Substitutions in an antibody Fv against a DUF551 protein

The antibody covered an acidic surface of loops, short strands and one helix on a DUF551 domain-containing protein from the Patescibacteria group. All structures and binding effects here were predicted by computation, not measured.

Target: MIVPKINDWVAYRDRSDGPGKVVAVDKKKEMFTADFLTEPDYENPSVGSPERSGWLSFSEIEYIISEPKKIAELEKEYSNST

Starting design: VH: QVQLQESGPGLVKPSETLSLTCTVSGGSISSGGFKGGWIRQPPGKGLEWIGSIRRFLPPKYNPSLKSRVTISVDTSKNQFSLKMNSMTAADTAVYYCARYGGRTYDGGSPSYGGPIDYWGQGTLVTVSS VL: QSALTQPPSVSGAPGQRVAISCTGSSANIGAGYDVHWYQQLPRTAPKLLIYGNSNRPSGVPDRFSGSQSGTSASLVITGLQPEDEADYFCQSYDSSLRADVFGTGTKVTVL

Here is the predicted structure of the unmutated complex.
Amino acid sequence: MIVPKINDWVAYRDRSDGPGKVVAVDKKKEMFTADFLTEPDYENPSVGSPERSGWLSFSEIEYIISEPKKIAELEKEYSNST
Amino acid sequence: QVQLQESGPGLVKPSETLSLTCTVSGGSISSGGFKGGWIRQPPGKGLEWIGSIRRFLPPKYNPSLKSRVTISVDTSKNQFSLKMNSMTAADTAVYYCARYGGRTYDGGSPSYGGPIDYWGQGTLVTVSS
Amino acid sequence: QSALTQPPSVSGAPGQRVAISCTGSSANIGAGYDVHWYQQLPRTAPKLLIYGNSNRPSGVPDRFSGSQSGTSASLVITGLQPEDEADYFCQSYDSSLRADVFGTGTKVTVL
């Protein structure tokens, strides 16, 4: 079972949103919250910004993104949005 | 307005590899939120999901096709692509590229397998000797 | 065998109500995964009609409505119009396959 840490970038079960940056972890309940990068809805456009999830189970984490170049790109997009 | 256009050969010989490209205009695919997909439809038949891809993550594939499908992204060209090996007559279909929407979910339960907001016009691929 | 089953066809006169079922299982709709619906007019690409079980995108008339209960979903067309003659597909996620799945499709005929 993958246990996320605050500030990890997780790949969570197939979603329409992008990967999520972990913002809170409850190890006892085995749950976390994350900010997910969003794709604009071009019929009803909104400015792309992170969307904070509710509490999500650790069991649905596919993996934690570890490649330094990917993390750098994600952090840049995240900081520009927040 | 986002638009998707498939390009590639309309005719493929049996056993050869299909290569299709989806060019996206009116929107960027470089965002961490981007998710694209490939769907096919044999003439007169239903829709079959081939796979999907999003930025920074490995692609996902239909289990029945996984051994012979590759989906990739080229952000510098604002394109994503499909390769399918070992084509047979059963693979004759209209091939659609698609872009998943960024619909907000209801705050506790993320939307899985989210909606497809935009479809390309489709390209017929015929497999014939 | 398809993970989501729809009736092959339904028909109605103009102004009438038709309903299209999408029957899934505990691995997909019954697991709480959203259902999306697409309209495919003749010789065109599919178009998103309903998302997240019951939401209409901008530009979709309110005579189209969606619902979900248990392992099944339903698309209802009220006030049937000639231009509604098309194929309709449901879509969800299947946790057993770890894949998006489409329904078998329903042709709506306007009499």

Heavy and light chain residues are prefixed H: and L: and numbered sequentially along each chain. Unprefixed residues are the target's. Each trial was built on and compared with the baseline, the best design so far.

Trial 1 put lysine in place of H:Arg54 and serine in place of H:Arg55, in CDR-H2. The first arginine had hydrogen-bonded to the Arg15 and Asp17 backbone, and the second had paired with Glu73. The modelled variant was seemingly a weaker binder. No reliable pose emerged, but serine could hardly have kept the salt bridge.

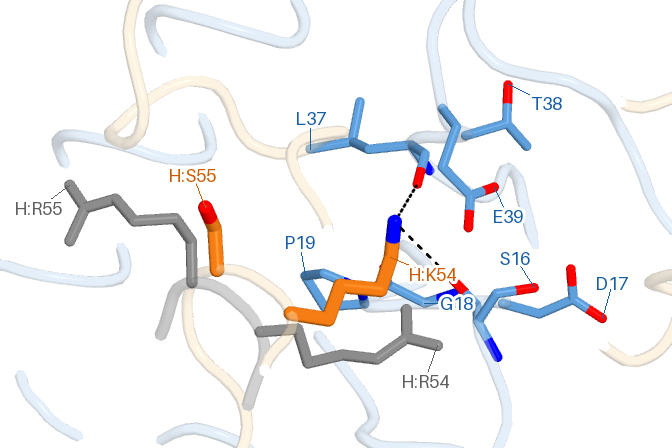
Lysine at H:54 and serine at H:55 near Asp17 and Glu39, with old side chains gray, new ones orange and target residues blue. Each close-up shows one of several predicted models, with close polar atoms joined by dashes; the text follows the consensus of the predictions, so the two can differ.

Trial 2 put asparagine in place of H:Gly33, which grazed Leu37 to Glu39, and lysine in place of H:Arg99, which paired with Glu39. The predicted result was a loss of binding. The complex was too uncertain to show why.

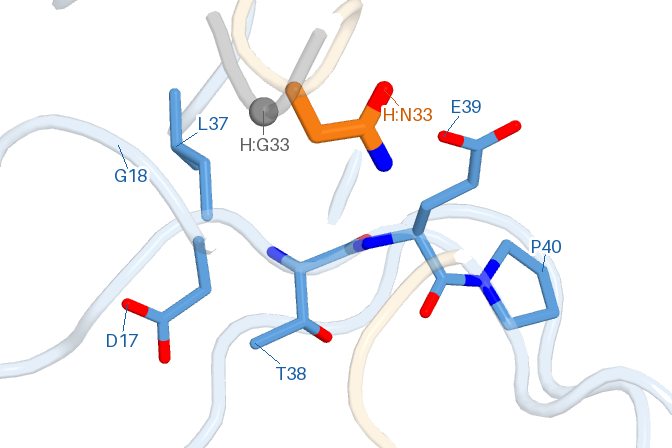
Asparagine at H:33 near Leu37, Thr38 and Glu39.

Trial 3 put tyrosine in place of both H:Gly32 and H:Gly102, and lysine in place of H:Arg55, the partner of Glu73. The backbone of H:Gly32 had bonded to Glu77, while H:Gly102 brushed Glu39 and Pro40. The complex was expected to form far less readily. Its geometry was unresolved, though the rings may have crowded the interface.

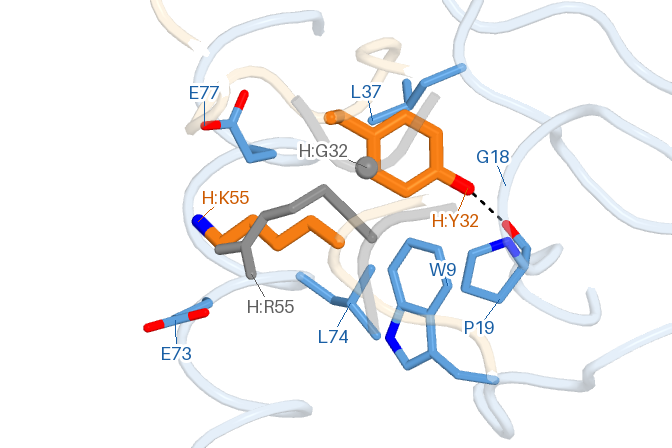
Tyrosine at H:32 and lysine at H:55 near Glu73 and Glu77.

Trial 4 put arginine in place of H:Gly33, tyrosine in place of H:Phe56 and arginine in place of H:Tyr112. The glycine had made little contact, the phenylalanine had lain against helix residues Lys70, Glu73 and Leu74, and the tyrosine against Arg13 and Arg15. The computed consequence was strengthened binding, and this became the baseline. H:Arg33 reached from CDR-H1 to hydrogen-bond with Ser49 and the backbone of Thr38, Pro45 and Val47. H:Tyr56 kept the helix contacts, adding Pro19 and a hydrogen bond to Glu73, while H:Arg112 held no steady contact. The new bonds probably helped, but no substitution was tested alone.

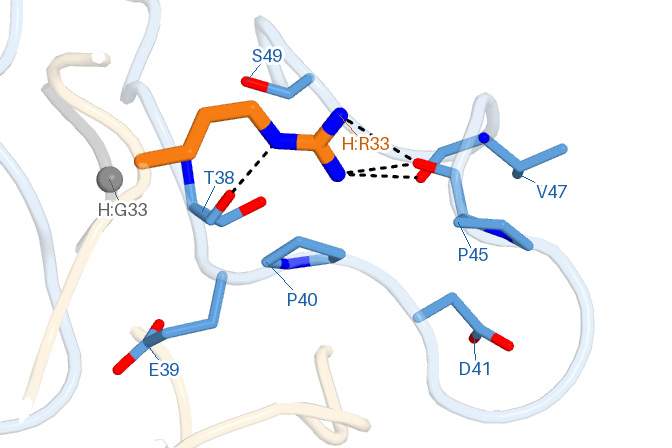
Arginine at H:33 near Thr38, Pro45, Val47 and Ser49.

Trial 5 put aspartate in place of H:Ser31, which bonded to Glu77, and isoleucine in place of both the loop-binding H:Arg33 and H:Ser109, which skimmed Gly54 and Leu56. In the model, the variant appeared a much weaker binder. No dependable pose was found. Aspartate may have repelled Glu77, and isoleucine lacked arginine's hydrogen-bond donors.

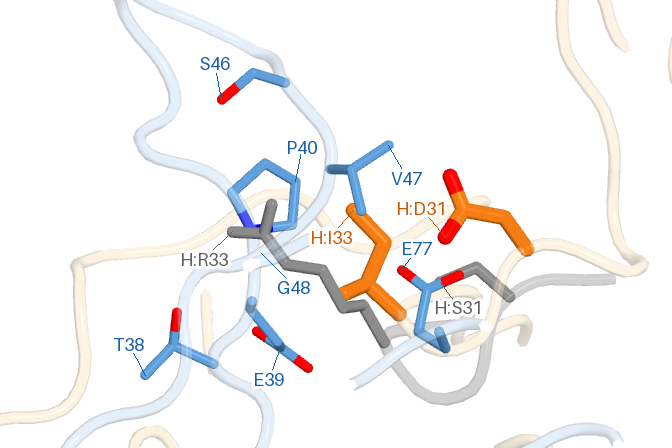
Aspartate at H:31 and isoleucine at H:33 near Thr38, Val47 and Glu77.

Trial 6 put glutamine in place of H:Lys35, glutamate in place of H:Tyr100 and tryptophan in place of L:Arg98. The heavy chain pair had touched Glu39, the tyrosine only lightly, and L:Arg98 had sat near the like-charged Arg13. A large loss of binding was predicted. Both new heavy chain residues lay by Ser16, and the tryptophan met Arg13 and Glu62. Making the binder more negative probably suited this acidic surface poorly.

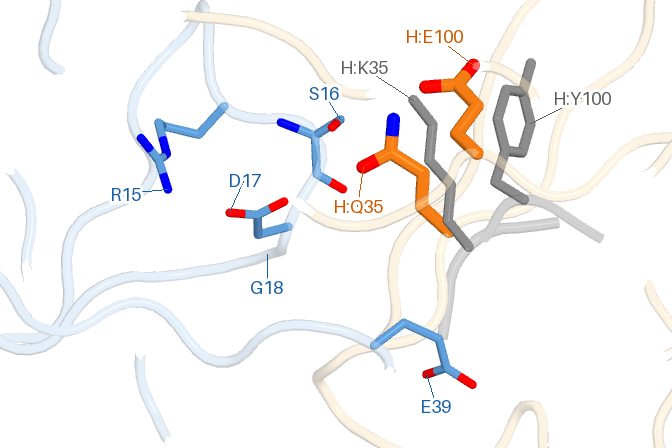
Glutamine at H:35 and glutamate at H:100 near Ser16 and Glu39.

Trial 7 put histidine in place of the helix-binding H:Tyr56 and threonine in place of H:Gly114, which grazed Ser16. The modelled complex formed much less readily. Threonine gained a backbone hydrogen bond to Ser16. Histidine still bonded to Glu73 but lost Pro19 and Lys70, suggesting that the smaller ring filled the site less well.

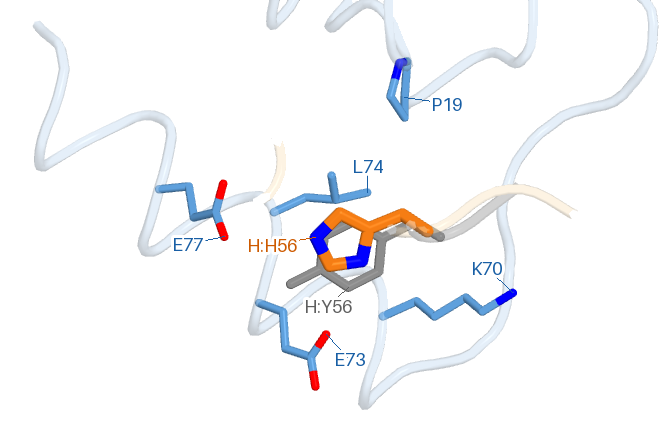
Histidine at H:56 near Pro19, Lys70 and Glu73.

Trial 8 put phenylalanine in place of H:Lys35, asparagine in place of H:Arg54 and leucine in place of H:Tyr105. The first two had contacted Glu39, the arginine also gripping Arg15 to Gly18, while the tyrosine touched Glu51 and Arg52. The predicted consequence was roughly preserved binding, and the baseline stayed. Asparagine made little contact, but phenylalanine covered Ser16 to Gly18, leucine held Glu51 and H:Arg33 gained a salt bridge to Glu77. Gains may have offset losses.

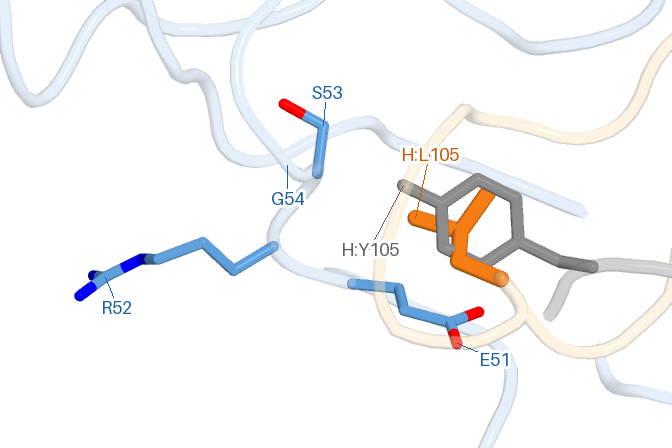
Leucine at H:105 near Glu51 and Arg52.

Trial 9 put arginine in place of H:Tyr56, on the helix, and phenylalanine in place of H:Tyr105, on Glu51. The variant was computed to be a far weaker binder. Its placement was uncertain, but arginine may have fitted badly between Lys70 and Leu74.

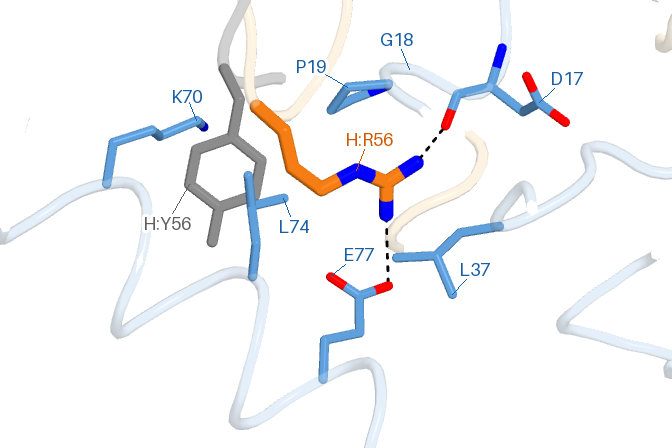
Arginine at H:56 near Pro19, Lys70 and Leu74.

Trial 10 put isoleucine in place of H:Pro58, which rested on the strand residue Tyr63, and glycine in place of the lightly engaged H:Ser109. The predicted result was improved binding, and both substitutions entered the baseline. Isoleucine kept the packing and added a backbone hydrogen bond to Tyr63, plausibly through the amide hydrogen that proline lacks. Glycine made no lasting contact, and L:Tyr93 now met Asp14. The two substitutions' shares remained unknown.

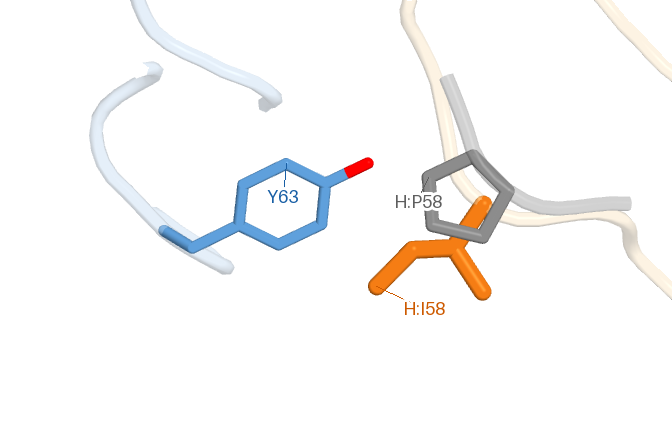
Isoleucine at H:58 beside Tyr63.

Trial 11 put asparagine in place of H:Arg33, which bonded to Thr38 and Val47, and histidine in place of H:Ser111, which brushed Arg15 to Asp17. The complex was predicted to form far less readily. Histidine bonded to Asp17, but asparagine only touched Thr38, apparently too short to span the loop. H:Tyr56 also lost its bond to Glu73.

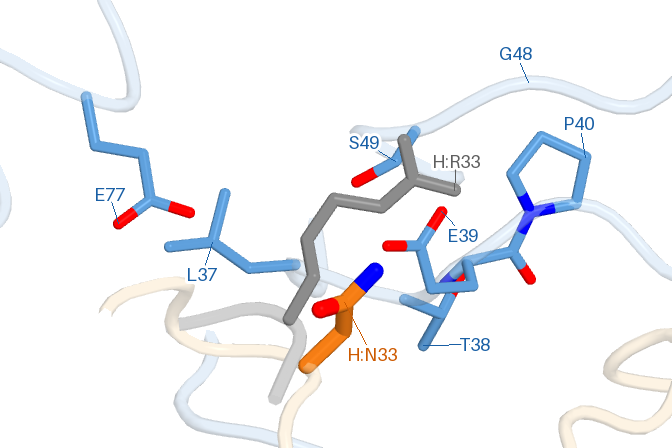
Asparagine at H:33 near Leu37, Thr38 and Pro40.

Trial 12 put lysine in place of H:Ser31, histidine in place of H:Gly102 and glycine in place of H:Pro110. These had respectively bonded to Glu77, bonded backbone to backbone with Pro40, and pressed against Ser16 and Ser53. The expected consequence was greatly weakened binding. Lysine merely touched Glu77, histidine traded Pro40 for Tyr42, and glycine made scant contact. The new bond to Tyr42 seemingly could not cover these losses.

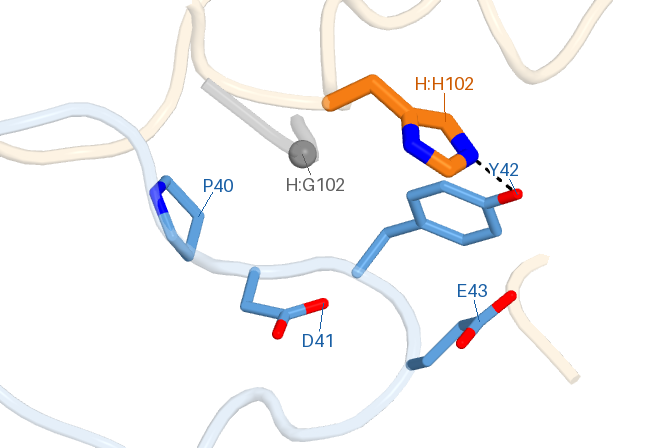
Histidine at H:102 near Pro40 and Tyr42.

Trial 13 put leucine in place of H:Gly32, phenylalanine in place of H:Tyr56 and tryptophan in place of H:Tyr105, which had bonded to Glu77, bonded to Glu73 and touched Glu51, respectively. The modelled variant seemed a much weaker binder. Tryptophan retained Glu51 and leucine lay against the helix, but the hydrogen bonds to Glu73 and Glu77 from H:56, H:31 and H:32 vanished. The added hydrophobic bulk was probably a poor substitute.

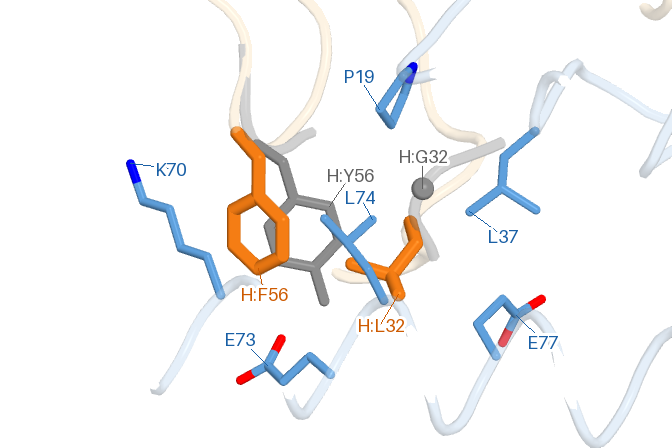
Leucine at H:32 and phenylalanine at H:56 near Glu73, Leu74 and Glu77.

Trial 14 put serine in place of H:Arg33 and leucine in place of H:Gly102, both bonded to the backbone of the loop around Pro40. The computed result was a large loss of binding. No trustworthy pose was obtained, but both substitutions may have loosened the hold on that loop.

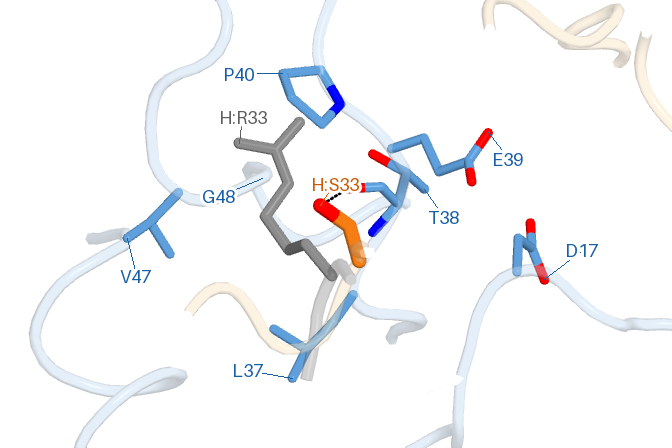
Serine at H:33 near Thr38, Pro40 and Val47.

Trial 15 put aspartate in place of H:Pro110, methionine in place of L:Tyr51 and asparagine in place of L:Arg98. These had respectively touched Ser16 and Ser53, rested on Tyr42, and paired with Asp14. The complex was expected to form less readily. Methionine kept Tyr42, but aspartate only grazed Arg15 and asparagine only Glu62. The lost packing and salt bridge probably contributed.

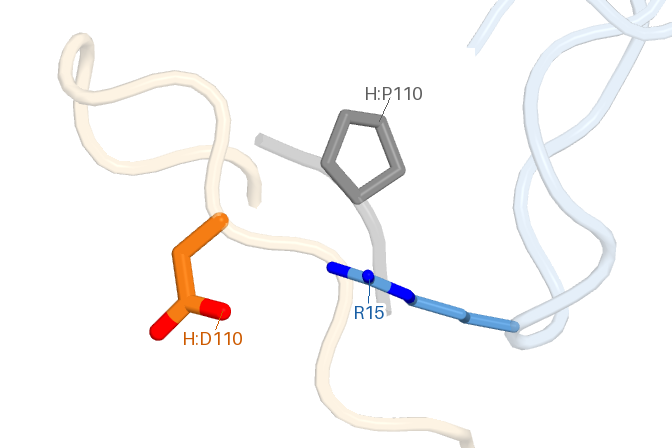
Aspartate at H:110 near Arg15, with the old binder laid onto the new pose.

The best design came from trial 10 and carried H:Arg33, H:Tyr56, H:Ile58, H:Gly109 and H:Arg112. It was predicted to bind far better than the starting design, with a confidently modelled interface.

Final design: VH: QVQLQESGPGLVKPSETLSLTCTVSGGSISSGRFKGGWIRQPPGKGLEWIGSIRRYLIPKYNPSLKSRVTISVDTSKNQFSLKMNSMTAADTAVYYCARYGGRTYDGGGPSRGGPIDYWGQGTLVTVSS VL: QSALTQPPSVSGAPGQRVAISCTGSSANIGAGYDVHWYQQLPRTAPKLLIYGNSNRPSGVPDRFSGSQSGTSASLVITGLQPEDEADYFCQSYDSSLRADVFGTGTKVTVL

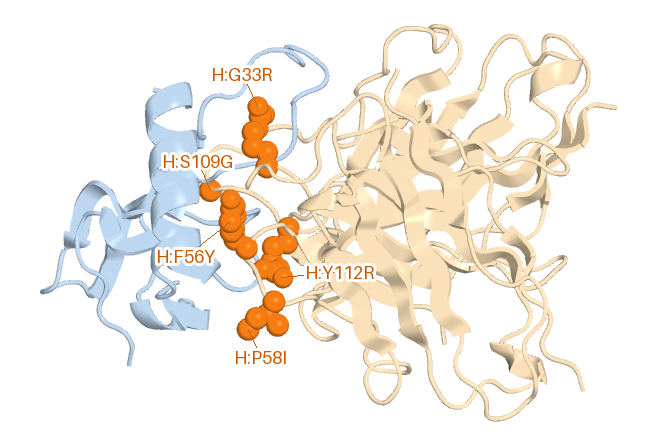
The final complex, with the target pale blue, the binder pale orange and side chains that differ from the start as orange spheres.

With the caution that substitutions were always tested together, the predictions favored a long hydrogen-bond donor, arginine, at H:33 for the Thr38 and Val47 backbone. They favored tyrosine at H:56 to cover the helix and bond to Glu73, and a hydrophobic residue with a free backbone amide at H:58 beside Tyr63. Serine at H:31 and glycine at H:32 held Glu77, glycine at H:102 held Pro40, and proline at H:110 packed against Ser16 and Ser53. Basic residues at H:54, H:55, H:60, H:103 and L:98 paired with target carboxylates, although H:54 was replaceable in one combination, and the light chain packed around Tyr42. The predictions argued against shortening H:33, putting bulk at H:32 or H:102, replacing H:Tyr56, or adding negative charge against this acidic surface.